User: The target is a phage tail assembly protein from Bacillota.

Target sequence: MEKLILKKPLEYEGKKYEELQYDLDKLTGDDLLTVEAEVTISGTLAPVMDLSKAYQAAVFARSAKIDYAMMRKLSAKDFTNATSAVMAFFGE

Starting minibinder: QSPFDKYMEESKYFLQSAYINYKSIKRAGRMTKEDLAELLYNHGMAKKKLKKAEEVAKKYGANDIEKAALTEWAIQIDIVAKMIAKLIANN

Co-folded model of the target and the binder:
């Protein structure tokens, strides 16, 4: 279990977040394929999905058990930190 | 198409190619001399094209969207560089 400490705390659906807890190591291949299907259906077309910010954000959201819409409300720095953690995970 | 957008698109193309090279080497479990050369060429070209986009931004100015894109893309290139370094160290 990892923590992303938010540079800018976020309020979402009546709850305040100062950090996001996430666990990329608990994701399965099914999780990644499901997320890929979801982002493809929503209009993301990428020759290399692992490099897609939409995909990286969706993978992070799934690992944190939060809504994808919440990712869109993060500050740019917090969004970048989240997606960078996923990208680093893909290279493991 | 602006020169900034052109260079950023080219940088993305090359990084995609480098990442494809990387994943293919990982899947194969071994790295030939030719595999490494292609990987380093593509990653190096991604860096070169980002540098060209940065030069355009410095010379002609960049809006906030373009500045954010430069910063974000540099981070992506660096993450892939670390993957390549680890791949080389393990082979």
């Amino acid at each position: 279990m990892e923590k992303l400490i938010l540079k800018k705390p976020l309020e979402y659906e009546g709850k305040k977040y100062e950090e996001l807890q996430y666990d990329l190591d608990k994701l399965t291949g099914d999780d990644l394929l499901t997320v890929e299907a979801e982002v493809t259906i929503s209009g993301t077309l990428a020759p290399v999905m692992d490099l897609s910010k939409a995909y990286q954000a969706a993978v992070f959201a799934r690992s944190a058990k939060i809504d994808y819409a919440m990712m869109r409300k993060l500050s740019a720095k917090d969004f970048t930190n989240a997606t960078s953690a996923v990208m680093a995970f893909f290279g493991e | 198409q602006s020169p900034f957008d052109k260079y950023m698109e080219e940088s993305k193309y090359f990084l995609q190619s480098a990442y494809i090279n990387y994943k293919s080497i990982k899947r194969a479990g071994r790295m030939t001399k030719e595999d490494l050369a292609e990987l380093l060429y593509n990653h190096g070209m991604a860096k070169k094209k980002l540098k060209k986009a940065e030069e355009v931004a410095k010379k002609y100015g960049a809006n906030d969207i373009e500045k954010a894109a430069l910063t974000e893309w540099a981070i992506q290139i660096d993450i892939v560089a670390k993957m390549i370094a680890k791949l080389i160290a393990n082979n």

Advisor: All structures and binding effects here are computed predictions, and none is an experimental measurement.

User: What does Q16H do? Gln16, in the binder's first helix, rests against the target's Pro47, Val48 and Leu51.

Advisor: Predicted binding is reduced, and no reliable complex emerges. A rigid histidine ring may fit this nonpolar loop less well than flexible glutamine.

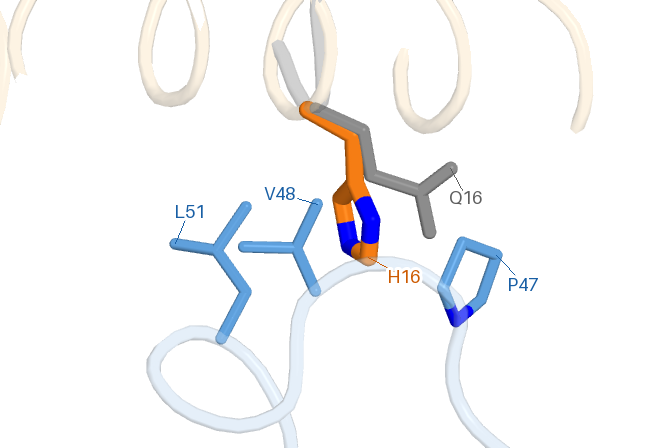
Q16H beside target Pro47, Val48 and Leu51, with the old side chain gray, the new one orange and target residues blue. Dashes in these pictures mark polar contacts in a single prediction; some don't hold up in repeat predictions, and the text doesn't count them.

User: And E72V? Glu72, in the binder's third helix, only grazes target Lys53.

Advisor: This also reduces predicted binding, leaving the placement uncertain. Valine is short and a poor helix former, so it may give up a weak charge attraction without reaching anything in return.

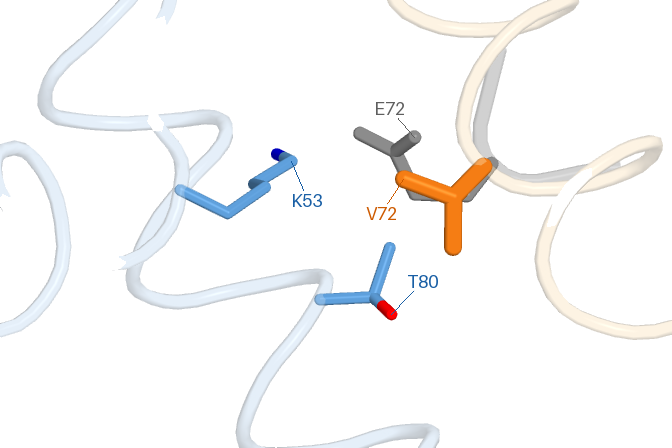
E72V with target Lys53 and Thr80.

User: What about Y19H? Binder Tyr19 lies against target Val48, Asp50, Leu51 and Met87, and hydrogen-bonds to Asp50.

Advisor: Predicted binding is reduced, with no dependable binding mode. Histidine probably cannot both cover the nonpolar residues and reach Asp50.

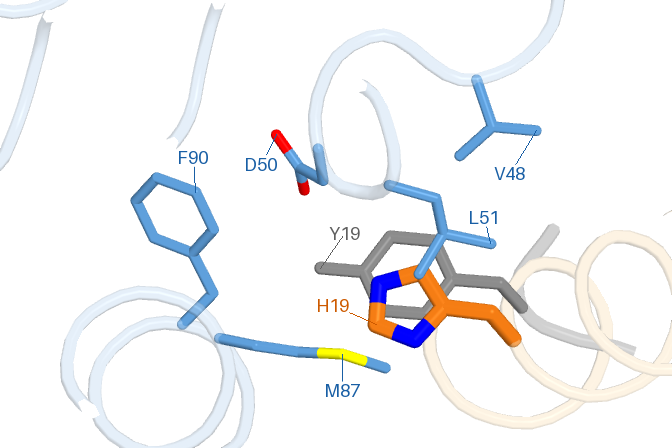
Y19H among target Val48, Asp50, Leu51, Met87 and Phe90.

User: How does Y22S+E72W+Q76L fare? Binder Tyr22 hydrogen-bonds to the backbone of target Gly91, Glu72 brushes Lys53, and Gln76 leans on Lys53.

Advisor: The combination reduces predicted binding and gives no trustworthy structure. Lost polar contacts or tryptophan's bulk could be responsible, but their effects cannot be separated.

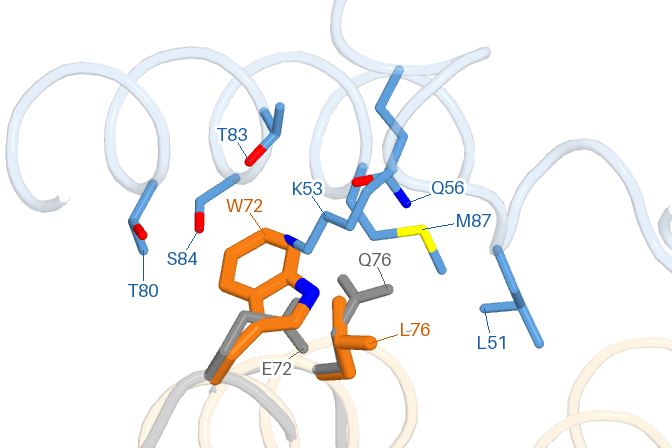
Q76L and E72W near target residues including Lys53, Gln56 and Thr80.

User: What if that light contact between Glu72 and target Lys53 is changed by E72F alone?

Advisor: Predicted binding is greatly improved, and this becomes the parent sequence. Phe72 lies against target Lys53 and Gln56, probably covering their side-chain carbons with a broad face that valine lacks. Elsewhere, binder Leu15 meets Leu51, Lys23 hydrogen-bonds to the Phe90 backbone, and Gln76 hydrogen-bonds to Gln56, suggesting that the whole interface settles more snugly.

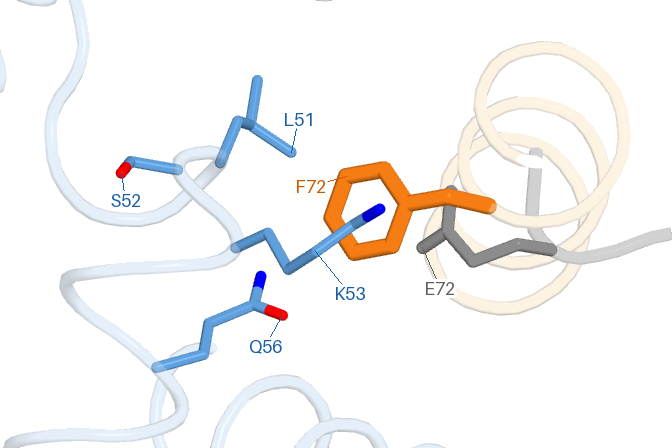
E72F beside target Leu51, Ser52, Lys53 and Gln56.

User: What happens with Y19E+K26Q+I79V? Binder Tyr19 spans target Val48, Asp50, Leu51 and Met87, Lys26 skims Gly91 and Glu92, and Ile79 contacts Ser84 and Met87.

Advisor: Predicted binding is sharply reduced, and the complex is unresolved. Replacing an aromatic ring with a negative charge beside Asp50 is a plausible cause, though the other mutations may contribute.

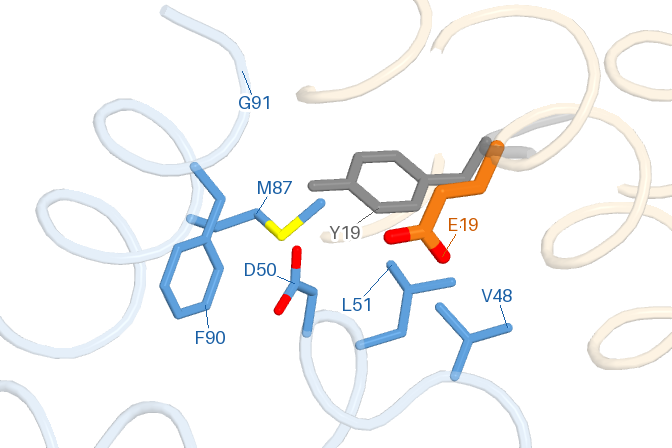
Y19E near target residues including Val48, Asp50, Leu51 and Met87.

User: And Q16V+K23W+K26Y? Binder Gln16 contacts target Pro47, Val48 and Leu51, Lys23 bonds to the Phe90 backbone, and Lys26 brushes Gly91 and Glu92.

Advisor: This candidate's predicted binding is greatly reduced, with no convincing placement. Valine may be too short for the loop, or the two rings may crowd the target's C-terminal end.

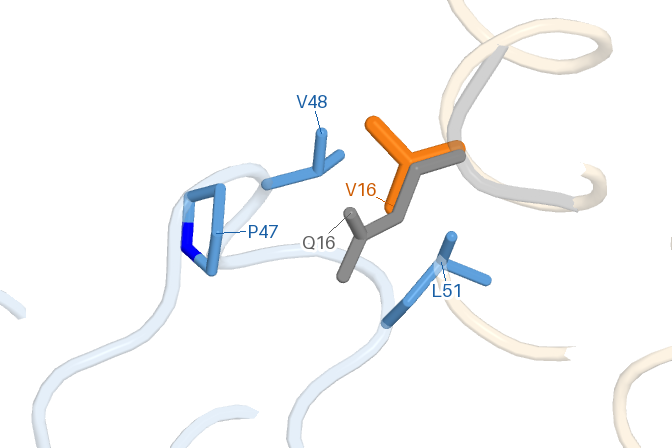
Q16V beside target Pro47, Val48 and Leu51.

User: Does K48D matter? Lys48, in the binder's second helix, has no persistent contact with the target.

Advisor: It improves predicted binding and joins Phe72 in the parent sequence. Asp48 also stays off the interface, so contacts do not explain the gain. It might ease repulsion within a lysine-rich stretch of the binder.

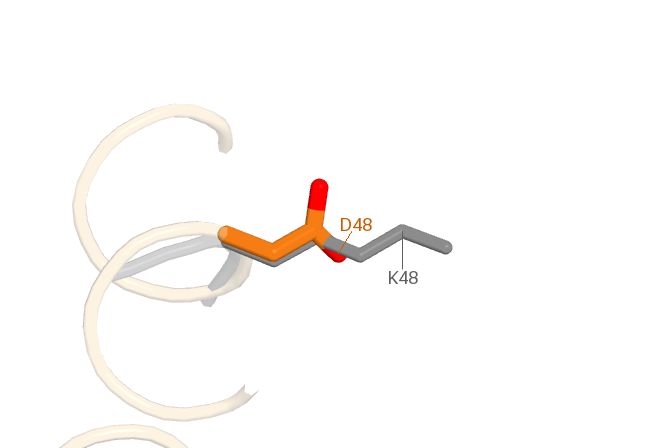
K48D, with no target residue close enough to draw.

User: How about E34D? Glu34, in the same helix, also lacks a lasting target contact.

Advisor: Predicted binding is essentially unchanged, so the parent keeps Glu34. Aspartate preserves the charge and likewise stays clear of the target.

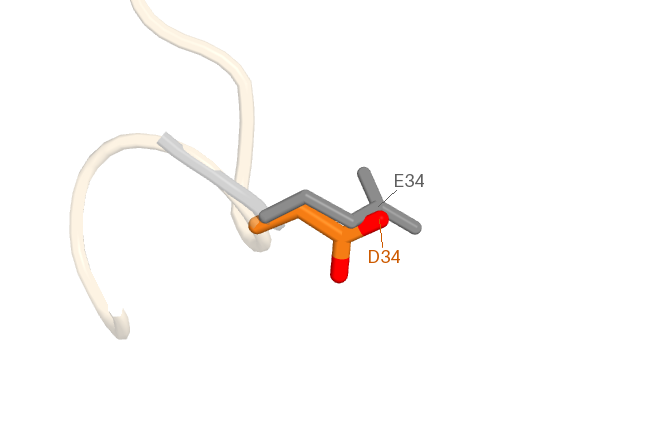
E34D, with no target residue within drawing range.

User: And S24G? Ser24 is in the binder's first helix but does not consistently touch the target.

Advisor: This leaves predicted binding about the same, and the parent stands. Gly24 adds no contact, and the serine side chain seems dispensable.

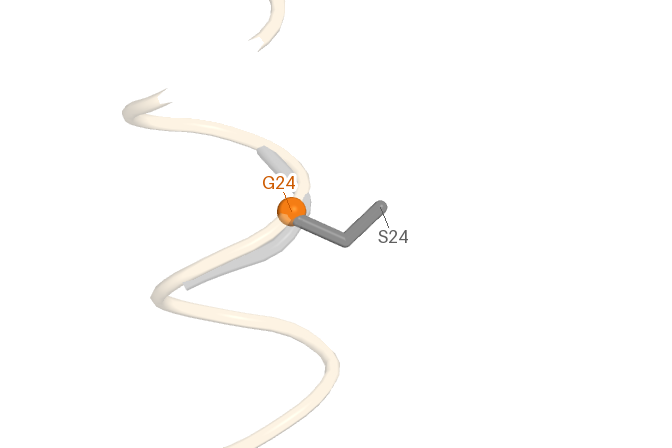
S24G, with no target residue near enough to show.

User: What does L15K do? Binder Leu15 sits against target Leu51.

Advisor: Predicted binding is severely reduced, and no clear complex forms in the model. A charged lysine is probably a poor substitute in a contact between two leucines.

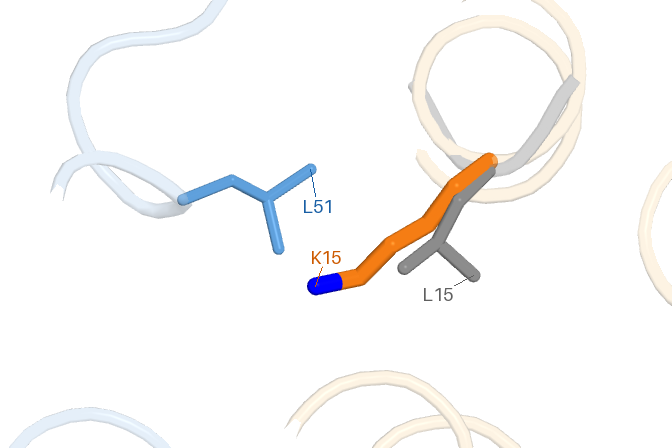
L15K beside target Leu51.

User: What about S11A+S24G+K47E? None of these binder residues holds a regular target contact.

Advisor: Together they improve predicted binding, and all three enter the parent sequence. They remain off the interface, although binder Gln76 now touches target Leu51. Alanine might steady the first helix and glutamate offset nearby lysines. S24G made little difference alone, but no single mutation can be credited.

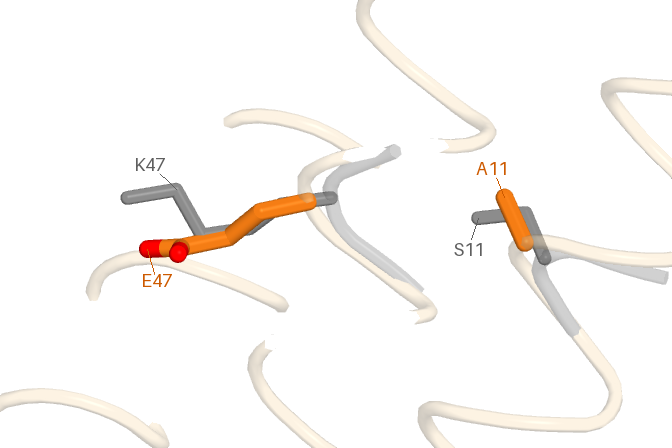
S11A and K47E, with no target residue close enough to draw.

User: How does L15M+Y22W+F72T do? Binder Leu15 contacts target Leu51, Tyr22 touches Gly91 and bonds to its backbone, and Phe72 covers Lys53 and Gln56.

Advisor: Predicted binding is strongly reduced, and the binder shifts. Met15 meets target Pro47, Trp22 meets Met87 and Gly91, and Thr72 only skims Leu45, Ala46 and Pro47. Binder Lys12 and Trp73 also reach Pro47, while Gln16 trades its snug fit against the loop for a hydrogen bond to the Pro47 backbone. Losing the Phe72 ring may let the binder slide, though all three mutations could play a part.

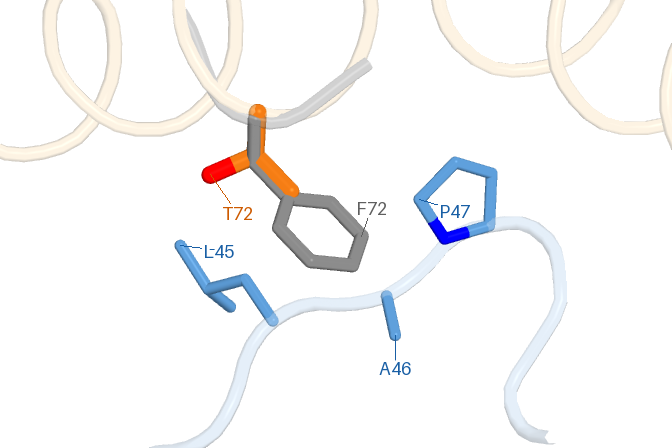
F72T near target Leu45, Ala46 and Pro47, with the old binder laid onto the new pose.

User: And K23F? Binder Lys23 hydrogen-bonds to the backbone of target Phe90.

Advisor: The result is greatly reduced predicted binding. Phe23 cannot donate that bond and only brushes Phe90. Binder Tyr22 also loses its hold on Gly91, and Gln76 leaves Leu51, suggesting that lysine helps secure neighboring contacts.

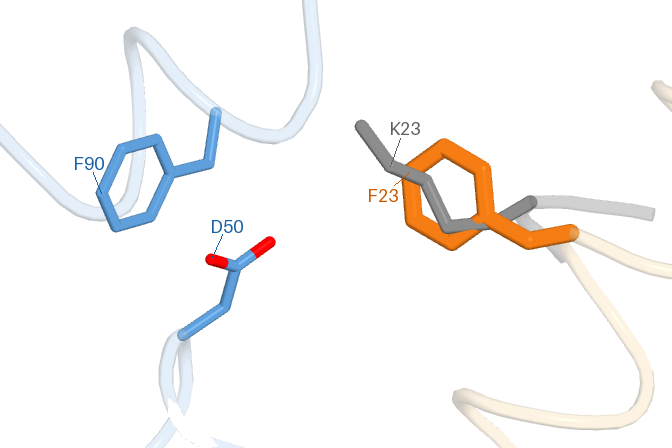
K23F with target Asp50 and Phe90.

User: What follows from Y22A? Binder Tyr22 rests on target Gly91 and hydrogen-bonds to its backbone.

Advisor: Predicted binding is reduced. Ala22 keeps no regular target contact, binder Leu15 and Gln76 part from Leu51, and Met83 parts from Met87. Binder Lys26 now touches Glu92 and bonds to its backbone, apparently without making up for the tyrosine.

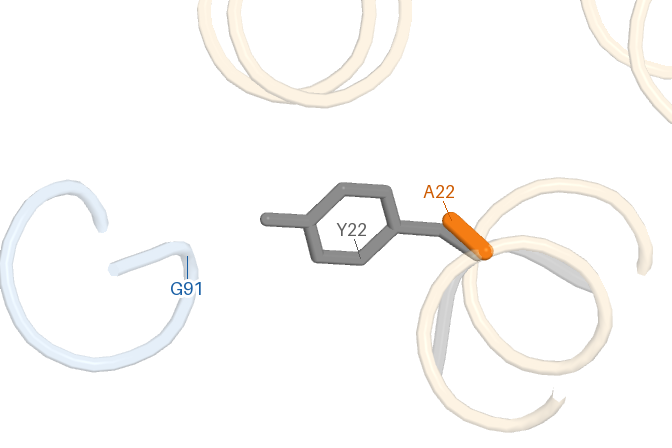
Y22A beside target Gly91.

User: What about Q76L alone? Binder Gln76 touches target Leu51 and hydrogen-bonds to Gln56.

Advisor: Predicted binding is much reduced, with no reliable arrangement. Leucine offers nonpolar surface but cannot bond to Gln56, so the amide probably matters.

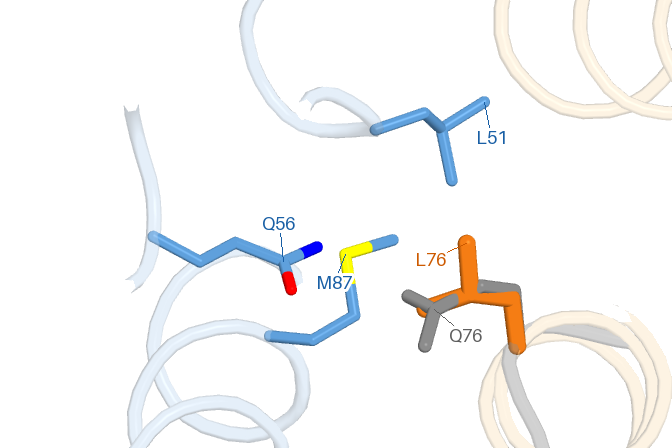
Q76L among target Leu51, Gln56 and Met87.

User: And K23M+K26H+F72D? Binder Lys23 bonds to the target's Phe90 backbone, Lys26 grazes Gly91 and Glu92, and Phe72 lies on Lys53 and Gln56.

Advisor: Here predicted binding is heavily reduced, and the binder's position is uncertain. Removing both a hydrogen-bond donor and the aromatic ring probably weakens two sites at once, though each mutation's share is unknown.

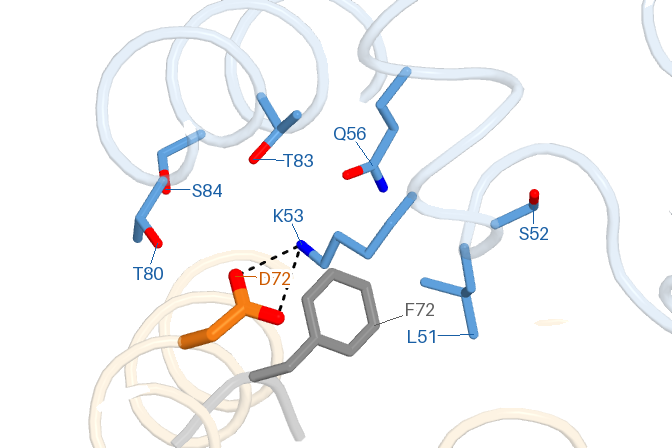
F72D near target residues including Leu51, Lys53 and Gln56.

User: Which design is best overall, and what does this target want from a binder?

Advisor: The best carries S11A+S24G+K47E+K48D+E72F. Its predicted binding is greatly improved over the start, and its interface is modelled with confidence.

Final sequence: QSPFDKYMEEAKYFLQSAYINYKGIKRAGRMTKEDLAELLYNHGMAEDKLKKAEEVAKKYGANDIEKAALTFWAIQIDIVAKMIAKLIANN

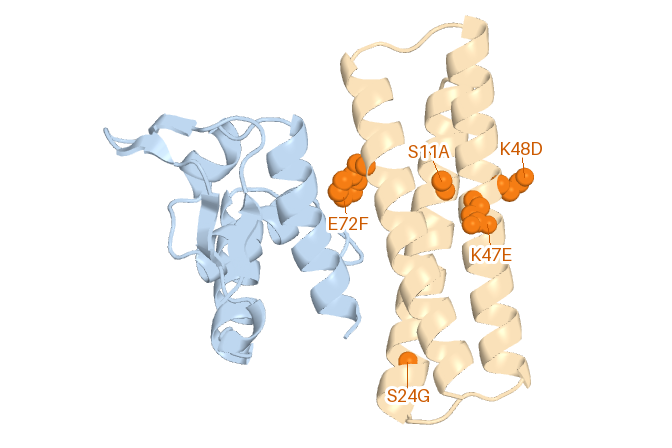
The final complex, with the target pale blue, the binder pale orange and side chains that differ from the start as orange spheres.

The predictions favor a binder that grips the target loop around Val48 and Leu51, using nonpolar Leu15, flexible Gln16 and aromatic Tyr19, which also hydrogen-bonds to Asp50. Binder Ile20, Trp73, Ile79 and Met83 add nonpolar contacts with that loop or the helix around Met87, though none is varied alone.

At the target's C-terminal end, the models favor hydrogen-bond donors that reach the backbone: Tyr22 for Gly91 and Lys23 for Phe90. Around target Lys53 and Gln56, they favor a phenylalanine ring at binder position 72 and an amide at 76. Away from the interface, acidic replacements for second-helix lysines appear helpful, most clearly at 48.

The predictions argue against lysine at binder position 15, histidine at 16 or 19, a small residue at 22 or 72, and nonpolar replacements that remove the hydrogen bonds at 23 or 76.